Fitting a minibinder to the surface of YfiT

One face of YfiT, a putative metal-dependent hydrolase from Deinococci, poses a mixed chemical problem. Its helices and loops set greasy side chains right beside amides and charges, so a binder has to cover the nonpolar patches while finding partners for any polar groups it takes out of water.

The target sequence: MDPYLARIIALLGKDDPLASLAAMPRRLEELLPQIEPEKPYAPGKWSAREILCHLADTEMALGFRFRQILAQDNPTVQPFDQDAWAARYGGLPMELAYDAFRALRAWNLALLRGLSEGDLARSYYHPEREEWESLHLLVRFLAGHDLNHLGQLEVIASQSARG

The starting minibinder, 82 residues long: MLEELVKELLEIGKEKSSDGKEIVRAMFDASAELAEKFGLSAYDGQKAALMAAAEVLESDEFKDQRKEIDEVFDEFFDGDKN

Co-folded model of the target and the binder:
Amino acid sequence: MDPYLARIIALLGKDDPLASLAAMPRRLEELLPQIEPEKPYAPGKWSAREILCHLADTEMALGFRFRQILAQDNPTVQPFDQDAWAARYGGLPMELAYDAFRALRAWNLALLRGLSEGDLARSYYHPEREEWESLHLLVRFLAGHDLNHLGQLEVIASQSARG
Amino acid sequence: MLEELVKELLEIGKEKSSDGKEIVRAMFDASAELAEKFGLSAYDGQKAALMAAAEVLESDEFKDQRKEIDEVFDEFFDGDKN
């Protein structure tokens, strides 16, 4: 397994991925008032606003990917360059990014909750990881991805409180 | 607990190497297992490792190594694979 993928999924541990995905919008809603939008989690890294933009974009991109995997047998998915996408985040409001994320998450969860075990066993090829992966793995990755960025936002919130 | 975990990770990294990027790599590699010993999640371990790495990046001791440390930081937190 790709080391990055393994680390992200490990953040989820033994938790149910759908429950974790469902909880994320409320966790963000509770955290965002404590955050300075332009504060990065470390020098030279993304600000909270950019992280929220990235969460919205990831939800959009993976939402398409879920549907591709369900509609095609053994597709090759299209990776995306998150830094190239983030280069366009200047001026995008954090509140709009959160609203987009919340709406897309709700739409994706409606799809995911209806899936059978056979659906979750469907495979796809990830060309950058050079591996065949299951939809179930992708769902767990998205849940761990939430936690990866939630941790960054919590660090920002803790640093904002000290300021 | 989290503050204590951060301090312990810094100690582990500095015992492993005097090279800033190797210190940060060692902290990230140890984070989940050390968090478990503290009764904390892998998530808390990664958060503590992030805080420890930020301290290394801001320190005068490693200021001449910031570019190399930043590359390790990007490897673990910014991820290129989506």

The binder met the target through its third and fourth helices and its C-terminal tail. Each design below made one or two replacements in the incumbent, the best design up to that point. All structures and outcomes come from computation, and no affinity was measured.

The first design combined D74E with K81Q, and computed binding stayed about level. On the fourth helix, the longer glutamate lost the salt bridge that D74 had made with the target's K45. In the tail, glutamine gave up a salt bridge to the target's D2 but stayed against R129 and added a backbone hydrogen bond to it. That bond, and a new contact between binder L57 and target P43, may have offset the losses. The starting design remained the incumbent.

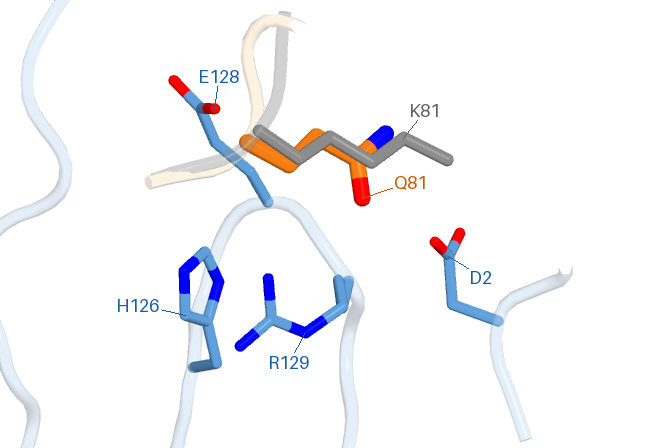
K81Q beside the target's D2, H126, E128 and R129, with the old side chain gray, the new one orange and target residues blue. Each close-up shows one of several predicted models, with close polar atoms joined by dashes; the text counts only contacts that most of the models share.

L50F was predicted to bind worse. From the third helix, leucine had nestled against the target's Y41, Q152 and V155. The phenylalanine version could not be placed on the target with confidence, so its contacts are unknown, but a rigid ring may simply be too large for that space.

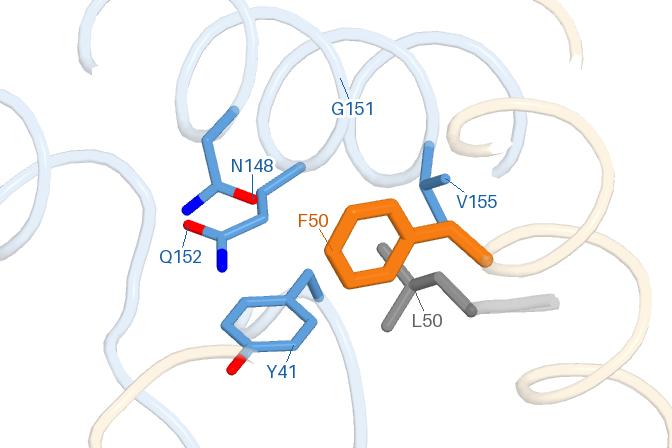
L50F among the target's Y41, Q152 and V155.

With Q46H, computed binding went up. This third-helix glutamine had touched the target's L11 and hydrogen-bonded to R7 and N148. Histidine kept the L11 contact and the bond to N148, while R7 picked up contacts with the binder's F28 and the backbone of E75. A flat ring with polar nitrogens plausibly suits a spot where a leucine adjoins an amide. H46 was carried forward.

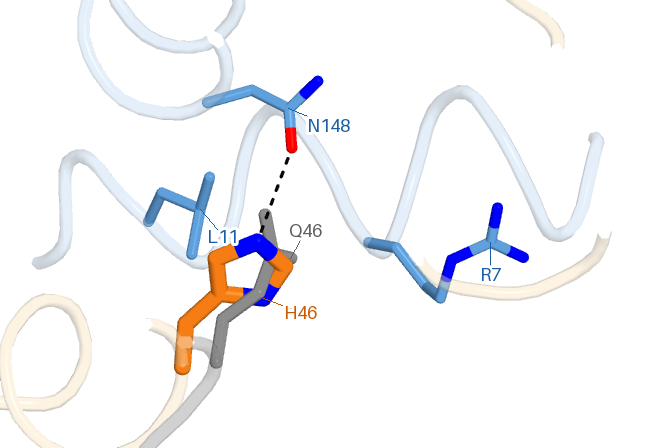
Q46H with the target's R7, L11 and N148.

H46L, at the same position, sent computed binding far down. Leucine lay against the target's L11 and N148 but could not hydrogen-bond to the latter, and the backbone of binder F77 lost its bond to target Q152. Glutamine and histidine had both offered N148 a polar partner, which suggests that nonpolar contact alone is not enough here.

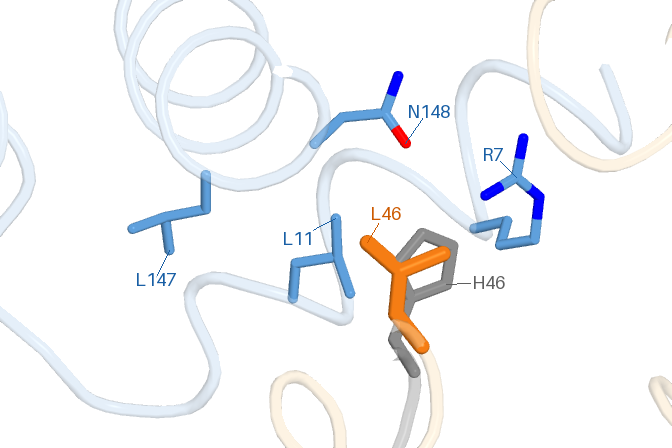
H46L near the target's R7, L11, L147 and N148.

The F76R design was predicted to bind far worse. On the fourth helix, phenylalanine had rested against the target's R7, whereas arginine made only a backbone hydrogen bond to it. Binder L50 also slipped away from target Y41 and V155. A likely cause is repulsion between the two arginines, unsettling the neighboring interface.

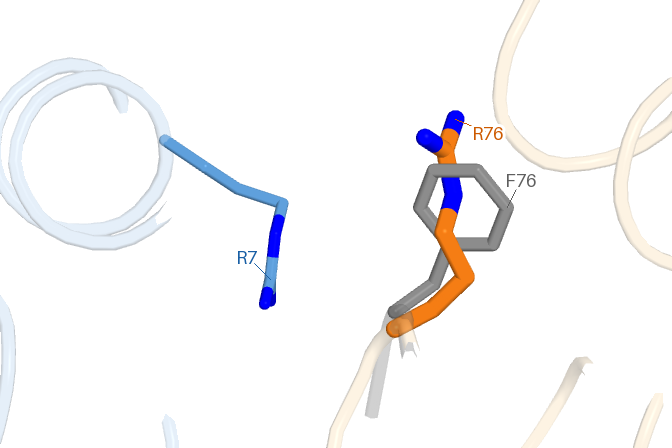
F76R next to the target's R7.

A54I raised computed binding and joined the incumbent. Alanine and isoleucine at this third-helix position both touched the target's A42, and binder L57 lost its contact with target P43, so the contacts alone do not explain the gain. The larger, branched side chain may cover the target's loop more fully.

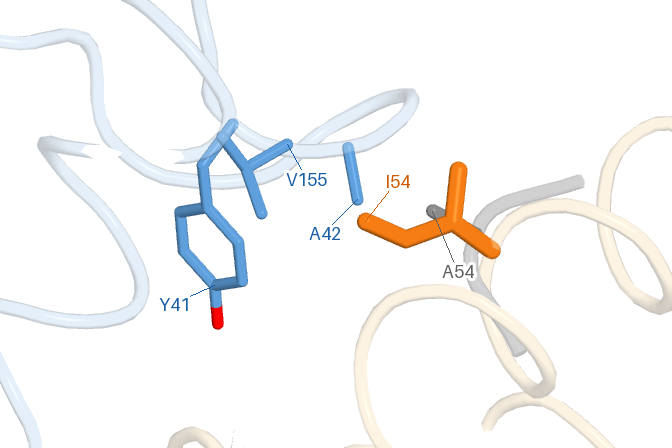
A54I with the target's Y41, A42 and V155.

N82D, at the tip of the tail, was predicted to bind worse. Asparagine had lain against the target's F80 and hydrogen-bonded to its Q82, with backbone bonds to R65 and H126. Aspartate kept F80, bonded to H126 and formed a salt bridge with R65, but let go of target Q82. The binder's D80 also lost contact with target Y4 and Q82. Extra charge may have rearranged an already acidic tail at a cost greater than the salt bridge repaid.

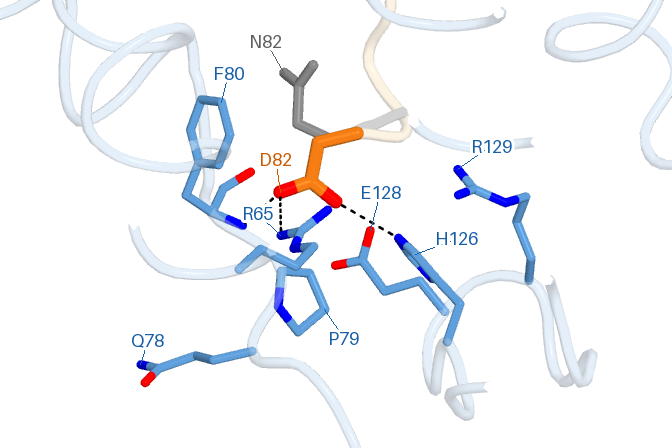
N82D near the target's R65, F80 and H126.

D70S and F73M came together, and computed binding rose. Both sit on the fourth helix. Serine exchanged a salt bridge with the target's K45 for side-chain and backbone hydrogen bonds to it. Phenylalanine had pressed against target Y41, A42 and K45, while methionine only grazed Y41, and binder I54 moved from A42 onto Y41. Slimmer side chains may have let the helices settle differently against this loop, though neither replacement can be credited alone. Both were kept.

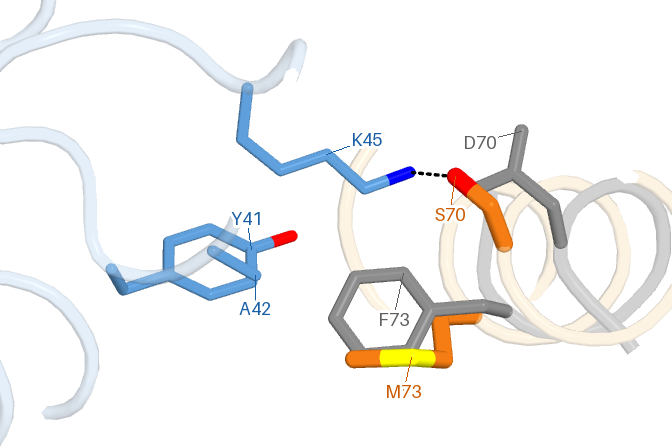
D70S and F73M beside the target's Y41, A42 and K45.

S70E lowered computed binding. Glutamate retained the backbone bond to the target's K45 and lay alongside that lysine, but it lost serine's side-chain hydrogen bond and formed no salt bridge. Here a short, well-placed polar group seems to be worth more than an opposite charge.

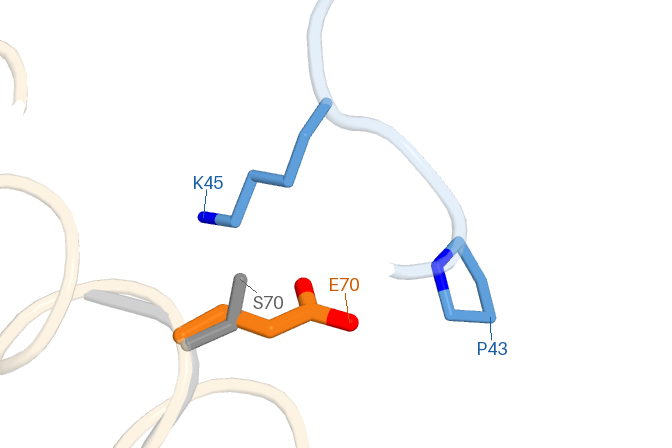
S70E with the target's P43 and K45.

The F28V design was predicted to bind better and became the incumbent. By this stage the second-helix phenylalanine had no lasting contact with the target, and valine only brushed its R7. Elsewhere, binder E58 regained contact with target P43, and the backbone of binder G79 bonded to target Y4. The benefit was probably indirect, perhaps from removing bulk at the edge of the interface.

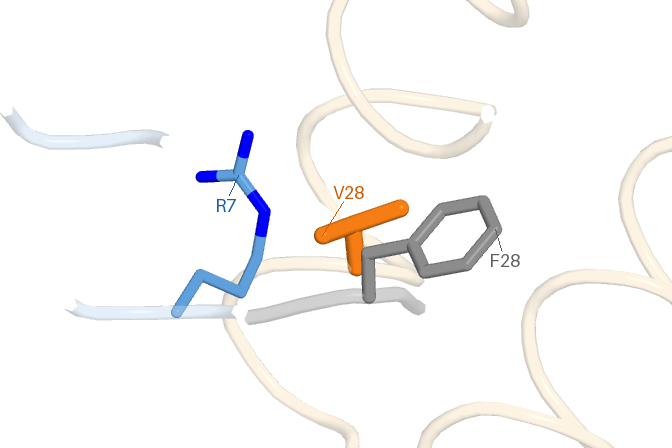
F28V near the target's R7.

With F77N, computed binding went down. This fourth-helix phenylalanine had used its backbone to hydrogen-bond with the target's N148 and Q152, while asparagine bonded only to Q152. The binder's I54 and D78 both lost hold of target Y41. The ring may therefore act as a brace that keeps the nearby backbone in position.

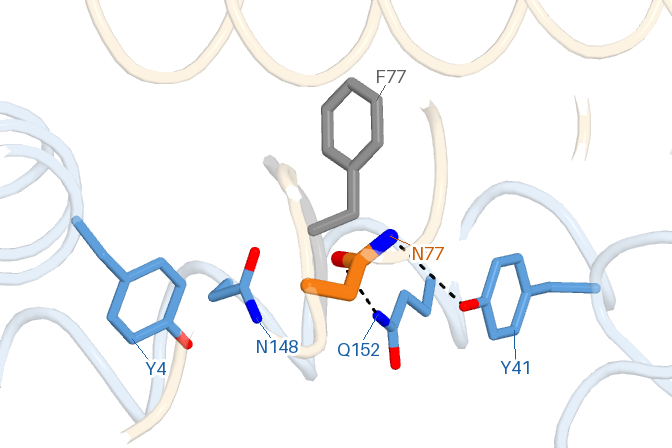
F77N among the target's Y4, Y41, N148 and Q152.

E58L left predicted binding about where it was, and the incumbent stood. Toward the end of the third helix, leucine leaned on the target's P43 just as glutamate had, suggesting that this contact does not depend on charge.

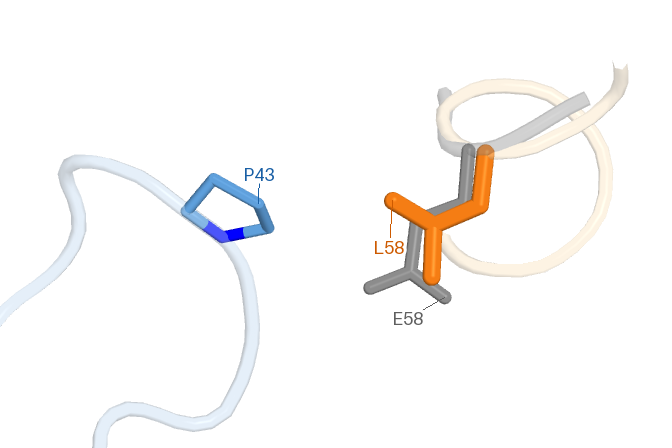
E58L beside the target's P43.

E58I made no appreciable difference to computed binding either. Isoleucine also reached the target's P43, although binder I54 lost contact with target Y41. A greasier side chain apparently had little more to gain from the proline.

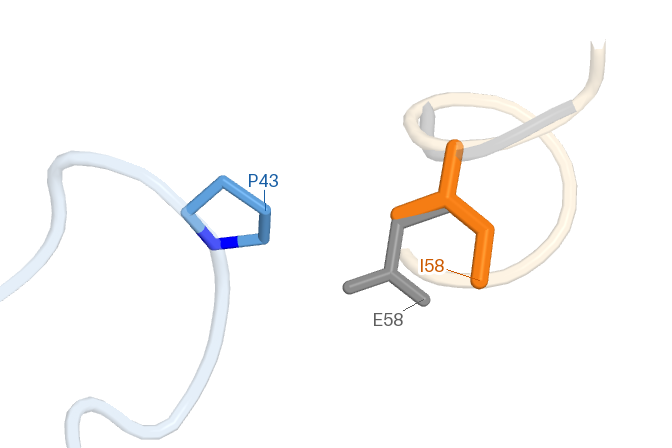
E58I beside the target's P43.

The K81R design was predicted to bind about as well as the incumbent and was not adopted. Arginine preserved lysine's salt bridge with the target's D2 and its backbone bond to R129. Along the tail, binder D80 gained hydrogen bonds while G79 lost its own, possibly an even trade.

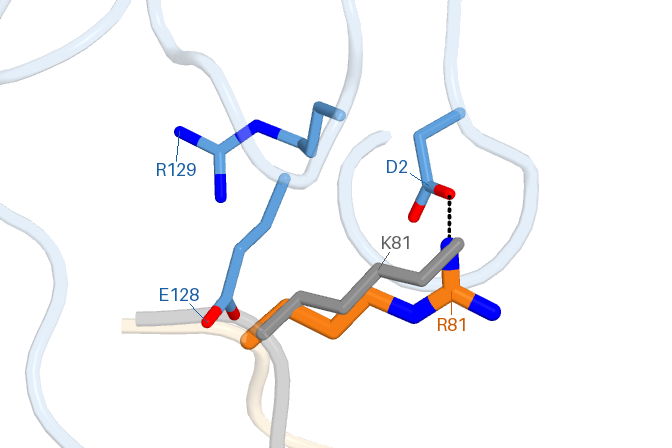
K81R with the target's D2, E128 and R129.

After K47M, computed binding held steady, and lysine stayed. On the third helix, methionine still covered the target's G151 but could not form lysine's salt bridge with E154. That ion pair may be worth little, as is common where water competes for the charges.

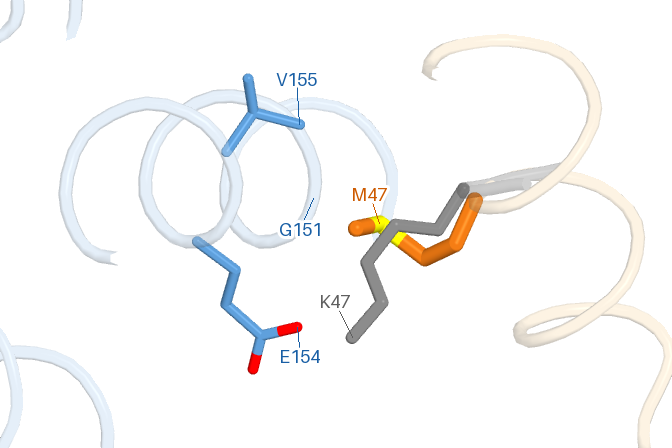
K47M near the target's G151, E154 and V155.

Pairing E58D with F76V left computed binding essentially unchanged, and neither was kept. The shorter aspartate no longer reached the target's P43, and valine only skimmed Y4 and R7 where phenylalanine had rested on R7. Unless the two replacements offset each other, the ring at 76 was dispensable, which points to arginine's charge as the trouble with F76R.

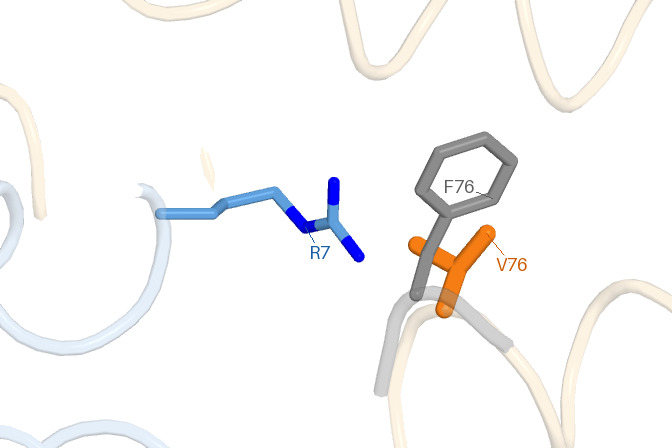
F76V next to the target's R7.

K16Y with D78G gave about the same predicted binding as the incumbent, which stayed in place. Neither residue at position 16, on the first helix, engaged the target consistently. In the tail, glycine lost aspartate's hydrogen bonds to target Y41 and Q152 but kept the backbone bond to target Q82, hinting that the main chain matters more there than the side chain.

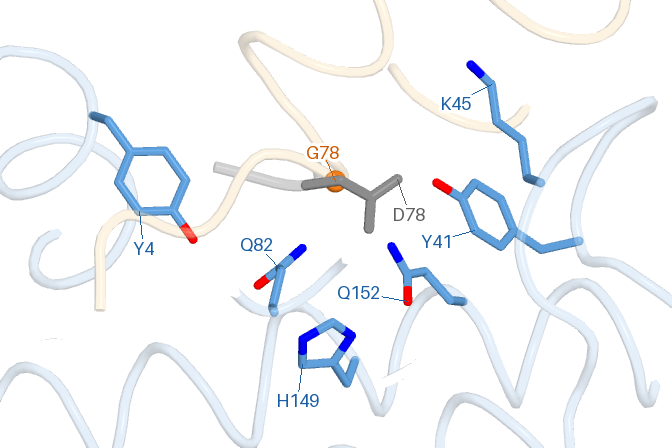
D78G among the target's Y41, Q82 and Q152.

The best design overall carried F28V, Q46H, A54I, D70S and F73M. It was predicted to bind far better than the start, and its interface was modelled with confidence.

Its sequence: MLEELVKELLEIGKEKSSDGKEIVRAMVDASAELAEKFGLSAYDGHKAALMAAIEVLESDEFKDQRKEISEVMDEFFDGDKN

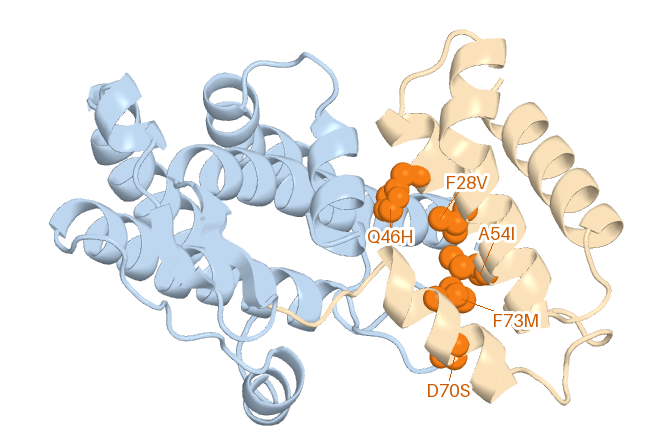
The final complex, with the target pale blue, the binder pale orange and the side chains that differ from the start as orange spheres.

The predictions favor a binder whose third helix carries the middle of the interface. That means a hydrogen-bonding ring, histidine, at 46 for the target's L11 and N148, leucine at 50 against Y41, Q152 and V155, and a branched nonpolar residue at 54 by Y41 and A42. Binder Y43 also lay across target L147, L150 and G151, though it was never varied. On the fourth helix, they favor serine at 70 for the target's K45, together with methionine at 73, and phenylalanine at 77. Valine at 28 and a neutral amide at 82 complete the pattern.

Binder positions 47, 58 and 81 tolerated the replacements tried, as did 74, 76 and 78 in paired changes. The predictions argue against a positive charge at 76 beside the target's R7, a purely nonpolar side chain at 46, a bulky ring at 50, asparagine at 77, and an acid at 70 or 82, even with a positive target residue close by.